# Swapping side chains on a minibinder for a Chitinophaga DUF5071 protein

The target is a DUF5071 domain-containing protein from Chitinophaga.

Target sequence: MKRYLPKQKLDMEAVEYLQTCNFADIRQDVPALLEWLQDLNWMVGDGIGDYLRPHVNEIKEDILPILLSDDDQWKYGIVICLLYTTTVKLDEAYLPVLQRMAADPVGEEKDWELDEWAEKILRKQV

Starting minibinder: MDEALREFLIEQLKEAREDFSRKMLEFAEENDPESREAYLDSLEEFLEYLKEATAEFGADDDLIDMMIRRLRMQIRANKR

Backbone model:
């Protein structure tokens, strides 16, 4: 199907091809790419993270629902691969959920250390 | 003298990373308890060498801290 969408967790050819794609051409498939950040055991997730990291503000409509969900492992993948590691100053839309995670972690967020990571991200914005 | 110790630790990290990479591919293909355990053992070994190298080199604490915490979390998540 789309050459830049991994067919399985070892599909590094797709990830390498993704690096050559213009963002505008793949924007509609960002939700599918973000699914690979749910489990960080596989190298495809890191490659997808590298590609999306400069675009975190452009894709906030796809990221914010994940941060507001109860899939805390997926939140962890988003934070590690995108929000903590980006060099881009985060859109203000990210601040309320990050502030909540830092001050009042719920579910398994503390087990994933999301309160500590959220605090680190917030410090970078100042 | 310091260079010899640094070279030894770098070589240990490279060997542990190569082993971790092999075990990760084997786990991805086999997806069974034995390959999963071997992968986790290789992660724990890499983490141990990373901690040892950090203690000797005094590298960028934020980057190394992130790598250490991520590896620890990855091990914990796989044991659930």
């Amino acid at each position: 199907m789309k050459r830049y969408l991994p067919k399985q967790k070892l599909d590094m050819e797709a990830v390498e091809y993704l690096q050559t794609c213009n963002f505008a051409d793949i924007r509609q498939d960002v939700p599918a790419l973000l699914e690979w950040l749910q489990d960080l055991n596989w190298m495809v997730g890191d490659g997808i993270g590298d590609y999306l990291r400069p675009h975190v503000n452009e894709i906030k409509e796809d990221i914010l629902p994940i941060l507001l969900s109860d899939d805390d492992q997926w939140k962890y993948g988003i934070v590690i691969c995108l929000l903590y590691t980006t060099t881009v100053k985060l859109d203000e839309a990210y601040l309320p959920v990050l502030q909540r995670m830092a001050a009042d972690p719920v579910g398994e967020e503390k087990d994933w250390e999301l309160d500590e990571w959220a605090e680190k991200i917030l410090r970078k914005q100042v | 003298m310091d260079e010899a110790l640094r070279e030894f630790l770098i070589e240990q990290l490279k060997e542990a990373r190569e082993d971790f990479s092999r075990k990760m591919l084997e786990f991805a293909e086999e997806n069974d308890p034995e390959s999963r355990e071997a992968y986790l053992d290789s992660l724990e070994e890499f983490l141990e060498y990373l901690k040892e190298a950090t203690a000797e080199f005094g590298a960028d604490d934020d980057l190394i801290d992130m790598m250490i915490r991520r590896l620890r979390m990855q091990i914990r998540a796989n044991k659930r």

All structures and binding outcomes here are computed predictions, not laboratory measurements.

## 1. Positions 66 and 73

Swapping M to R at position 66 and M to R at position 73 makes predicted affinity fall sharply. In the starting binder, both methionines sit on helix 3: M66 lies against the target's Y84, T85 and W117, and M73 against its Y76, W112 and E113. The variant cannot be placed reliably. Charges probably suit these largely aromatic patches poorly, though neither swap can be blamed individually.

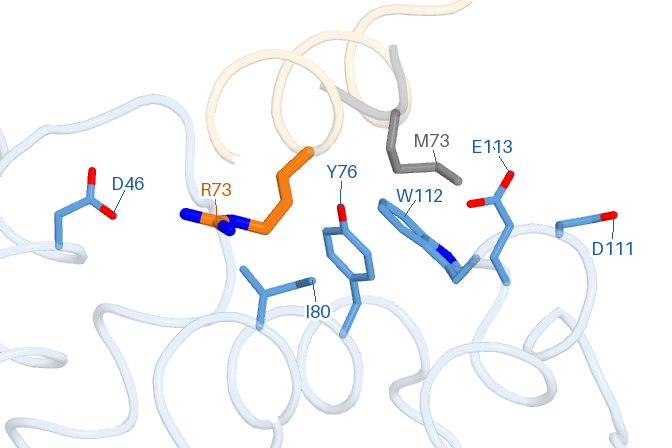
M to R at position 73, overlaid on the earlier pose near the target's Y76, W112 and E113, with the old side chain gray, the new one orange and target residues blue. The close-ups each come from a single predicted structure, whose polar contacts are dashed; a bond that most other predictions lack is treated as absent in the text.

## 2. Position 74

With Q to K at position 74, the variant is far inferior by the computed score. The helix 3 glutamine touches and hydrogen-bonds to the target's N41; with lysine, the binding mode becomes uncertain. An amide both donates and accepts hydrogen bonds, whereas lysine only donates and adds a charge, which may be the difficulty.

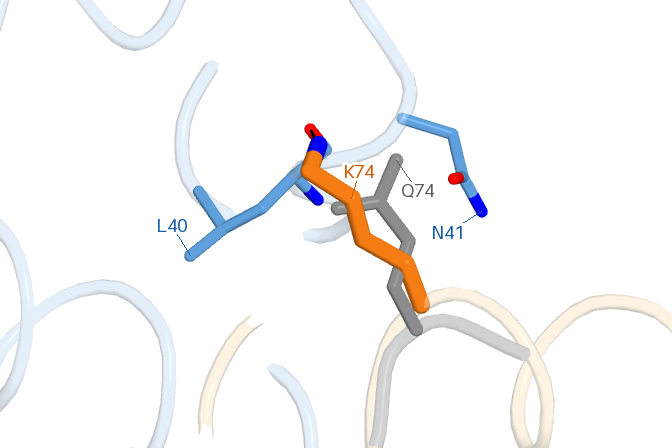
Q to K at position 74, beside the target's L40 and N41.

## 3. Position 73

On its own, M to R at position 73 sends predicted affinity steeply down, and no dependable pose emerges. Arginine might pair with the target's E113, but methionine's nonpolar fit against Y76 and W112 seems to matter more.

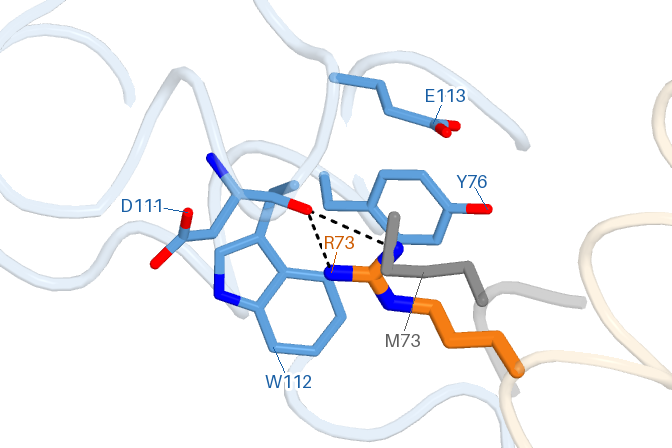
M to R at position 73, with the target's Y76, D111, W112 and E113.

## 4. Positions 24 and 27

Combining M to F at position 24 with F to Y at position 27 leaves predicted affinity about level, so the starting design stays. Both original helix 1 residues rest on the target's W42, and M24 also on its M43. Now F24 meets the target's N41, Y27 has no lasting partner, and the binder's A28 loses its contacts. In apparent compensation, the binder's R17 gains a salt bridge to the target's D46, and S21 reaches the target's M43.

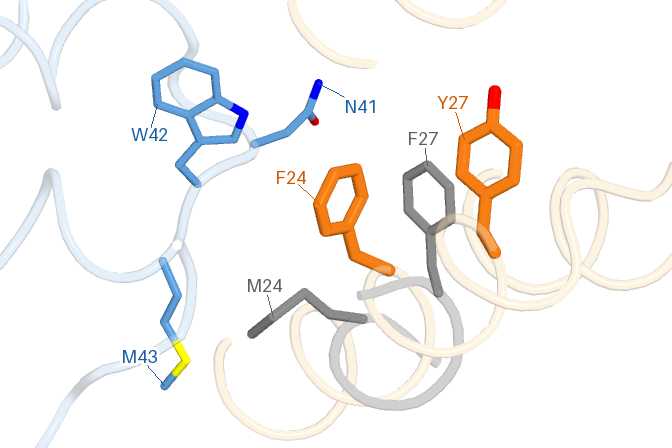
M to F at position 24 and F to Y at position 27, near the target's N41, W42 and M43.

## 5. Position 69

Predicted affinity falls a long way with R to L at position 69. This helix 3 arginine forms salt bridges with the target's E113 and E116 and leans on its W117, albeit close to the like charge of K120. The leucine variant has no trustworthy placement, suggesting that nonpolar bulk cannot replace those charge pairs.

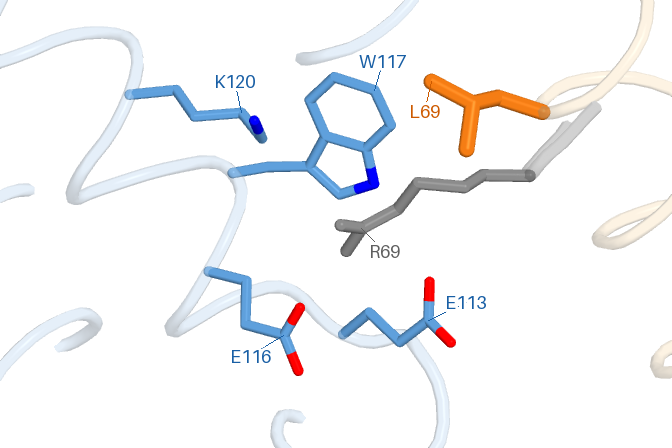
R to L at position 69, overlaid on the earlier pose by the target's E113, E116, W117 and K120.

## 6. Position 66

After M to L at position 66, predicted affinity rises greatly, making this the best design so far. Leucine keeps the target's Y84 and W117 as neighbours and trades polar T85 for nonpolar I80. Its branched, less flexible side chain plausibly fits this hydrophobic patch more snugly.

Helix 1 also changes its grip. The binder's M24 and F27 leave the target's W42, while R17 pairs with the target's D46, and S21 touches its M43 and hydrogen-bonds to its N41 backbone.

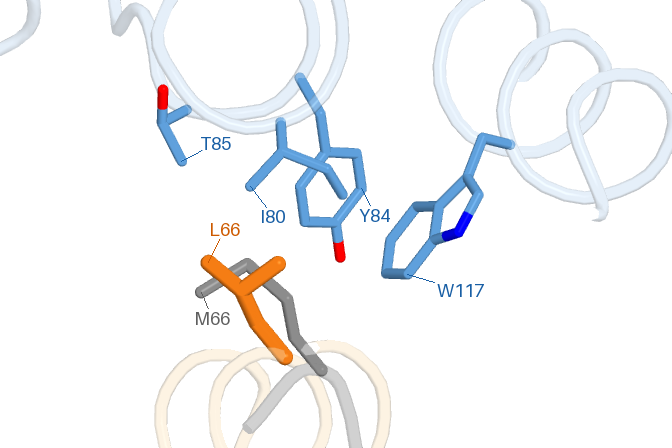
M to L at position 66, among the target's I80, Y84, T85 and W117.

## 7. Position 73

Added to the L66 design, M to Q at position 73 is far inferior by the computed score, and the complex cannot be modelled with confidence. Glutamine is about methionine's length, so its polarity is the likelier problem beside the target's Y76 and W112.

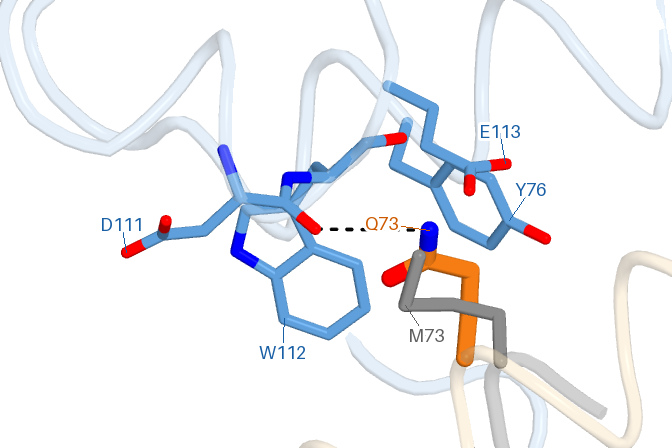
M to Q at position 73, facing the target's Y76, D111, W112 and E113.

## 8. Positions 15 and 63

Together, E to D at position 15 and L to E at position 63 raise predicted affinity, and both join L66 in the best design so far. Neither position, on helices 1 and 3 respectively, touches the target steadily before or after.

Elsewhere, the binder's R17 gains hydrogen bonds to the backbone of the target's N41 and W42 and settles against its M43, while the binder's Q74 loses a bond to the target's L40 backbone. The benefit looks indirect and cannot be assigned to either swap.

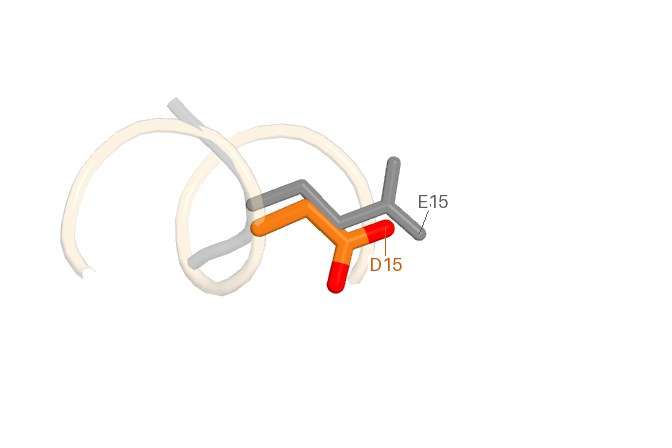
E to D at position 15, with no target residue near enough to draw.

## 9. Position 73

In this new background, M to Q at position 73 again makes predicted affinity fall heavily. This time there is a pose to inspect: glutamine still meets the target's Y76 and W112, loses E113, and hydrogen-bonds to the D111 backbone. That bond apparently does not repay the cost of putting an amide against aromatic rings.

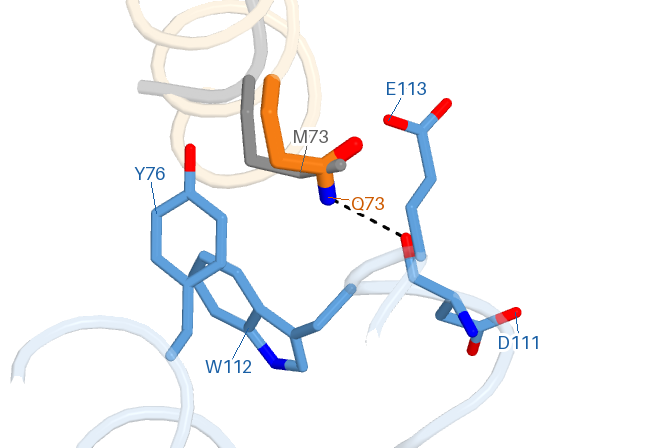
M to Q at position 73, near the target's Y76, D111, W112 and E113.

## 10. Position 33

The variant with P to A at position 33 is much inferior by the computed score. Neither residue at this helix 2 position has a steady target contact, so direct interactions do not explain it. The binder's M24 gains the target's N41, but R17 loses its hold on the target's N41, W42 and M43. Proline's rigidity may help position the helices.

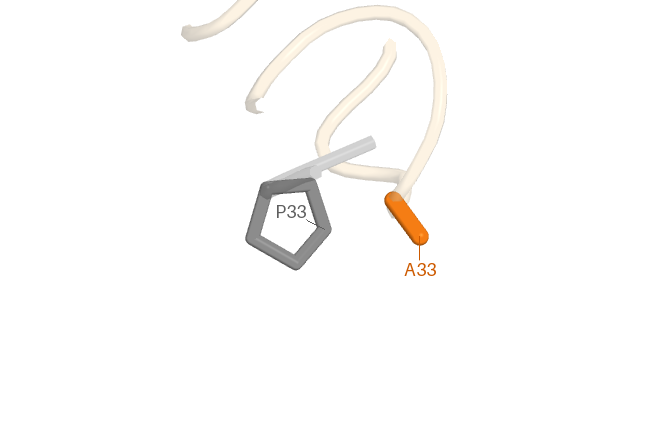
P to A at position 33, with the old binder overlaid on the new pose and no target residue within drawing range.

## 11. Position 20

Changing F to S at position 20 brings a large fall in predicted affinity. The helix 1 phenylalanine rests against the target's N41, and little serine loses that contact. The binder's R17 also loses its hydrogen bonds to the backbone of the target's L40, N41 and W42, so the ring probably braces this whole region.

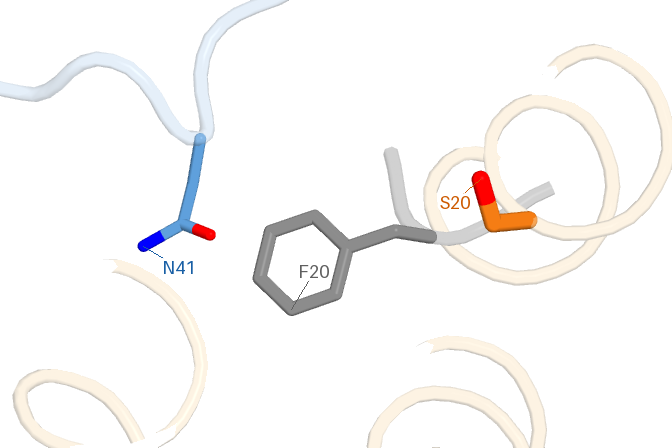
F to S at position 20, next to the target's N41.

## 12. Positions 8 and 65

Predicted affinity falls markedly when F to I at position 8 accompanies D to E at position 65. Neither original residue holds a target contact in the best design so far. I8, on helix 1, makes none either, and E65, on helix 3, only grazes the target's K120.

The binder's M24, F27 and A28 regain contacts they had at the start, but R17 loses its bonds to the target's backbone. That looks a poor exchange, though which swap drives it is unclear.

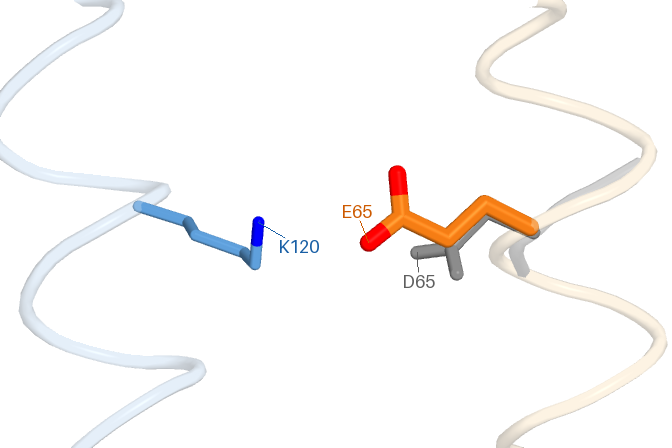
D to E at position 65, near the target's K120.

## 13. Positions 73 and 77

Pairing M to Q at position 73 with A to V at position 77 is inferior by the computed score. Glutamine again trades the target's E113 for a bond to its D111 backbone, while valine, a turn further along helix 3, touches the target's W112 as alanine does. The binder's Q74 regains the target's L40 backbone, but R17 lets go of its N41 and W42, and E18 of its M43. The loss is milder than with glutamine alone, for no obvious reason.

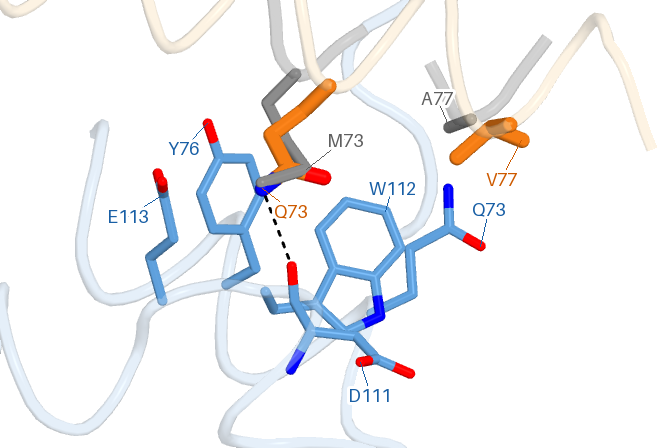
M to Q at position 73 and A to V at position 77, with the target's own Q73, Y76, D111, W112 and E113.

## 14. Position 77

Alone, A to V at position 77 also makes predicted affinity fall. Contact with the target's W112 persists, but the binder's R17 disengages from the target's N41, W42 and M43. Valine is bulkier and less suited to helices, and may nudge the binder out of position.

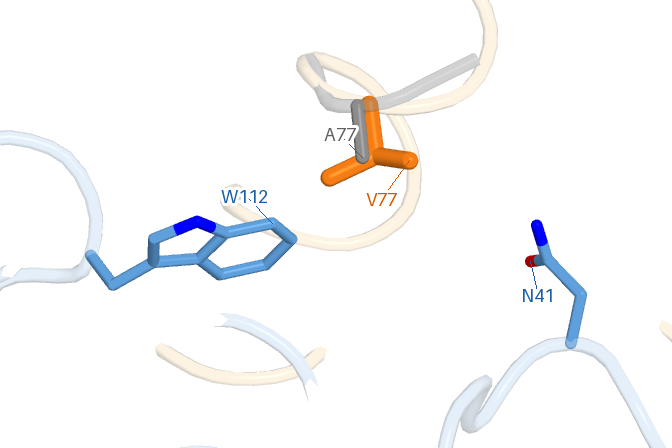
A to V at position 77, beside the target's N41 and W112.

## 15. Position 17

With R to L at position 17, predicted affinity falls drastically. Arginine hydrogen-bonds to the backbone of the target's L40, N41 and W42, lies against its M43 and pairs with its D46. Leucine keeps none of this, and the binder's E18, F20 and S21 lose contacts too. A salt bridge from the binder's D65 to the target's K120 appears, but seems little compensation for losing helix 1's anchor.

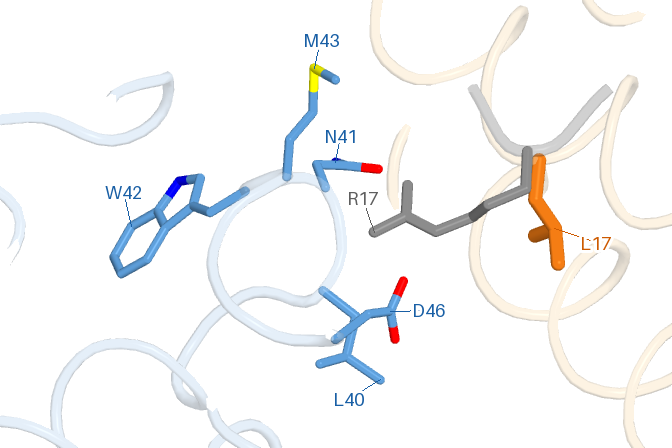
R to L at position 17, with the target's L40, N41, W42, M43 and D46.

## 16. Positions 10 and 73

Putting I to D at position 10 together with M to Q at position 73 is far inferior by the computed score, and leaves the pose unresolved. The binder's I10 has no steady target contact, although aspartate could destabilize helix 1. Glutamine at 73 is costly by itself, so the aspartate's share is unknown.

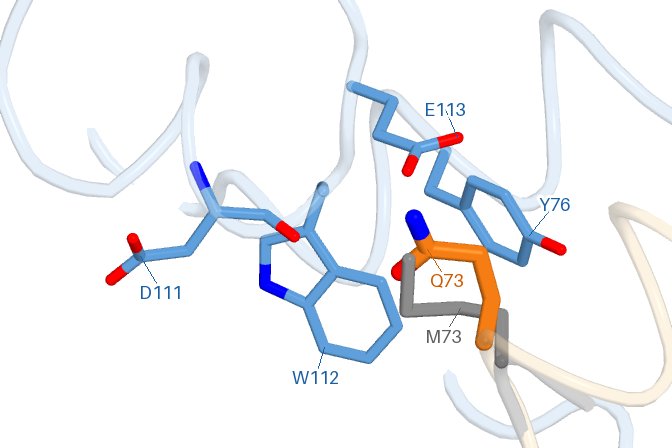
M to Q at position 73, alongside the target's Y76, D111, W112 and E113.

## What the predictions favor

The best design overall is variant 8, carrying E to D at position 15, L to E at position 63 and M to L at position 66. Its interface is confidently modelled, and its predicted affinity is far above that of the starting design.

Final sequence: MDEALREFLIEQLKDAREDFSRKMLEFAEENDPESREAYLDSLEEFLEYLKEATAEFGADDDEIDLMIRRLRMQIRANKR

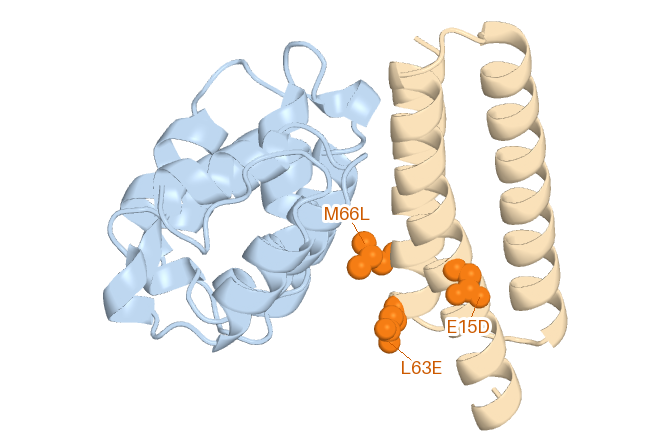
The final complex, with the target pale blue, the binder pale orange and side chains that differ from the start as orange spheres.

On binder helix 3, the predictions favor nonpolar side chains against the target's aromatic patches: leucine at 66 for I80, Y84 and W117, methionine at 73 for Y76 and W112, and a small alanine at 77 for W112. Around them, the binder's R69 pairs with the target's E113 and E116, and R70 with its D46, while the amides of Q74 and N78 hydrogen-bond to its N41. Positions 70 and 78 are supported by modelled contacts only.

On helix 1, they favor arginine at 17, reaching the target's D46 and the backbone from L40 to W42, with a bulky phenylalanine at 20 against its N41. Variants that loosen this arginine's hold repeatedly fare worse, even when the swap lies away from the interface, as with the binder's P33.

The predictions argue against arginine or glutamine at binder position 73, lysine at 74, valine at 77, serine at 20, alanine at 33, and leucine in place of the arginines at 17 and 69.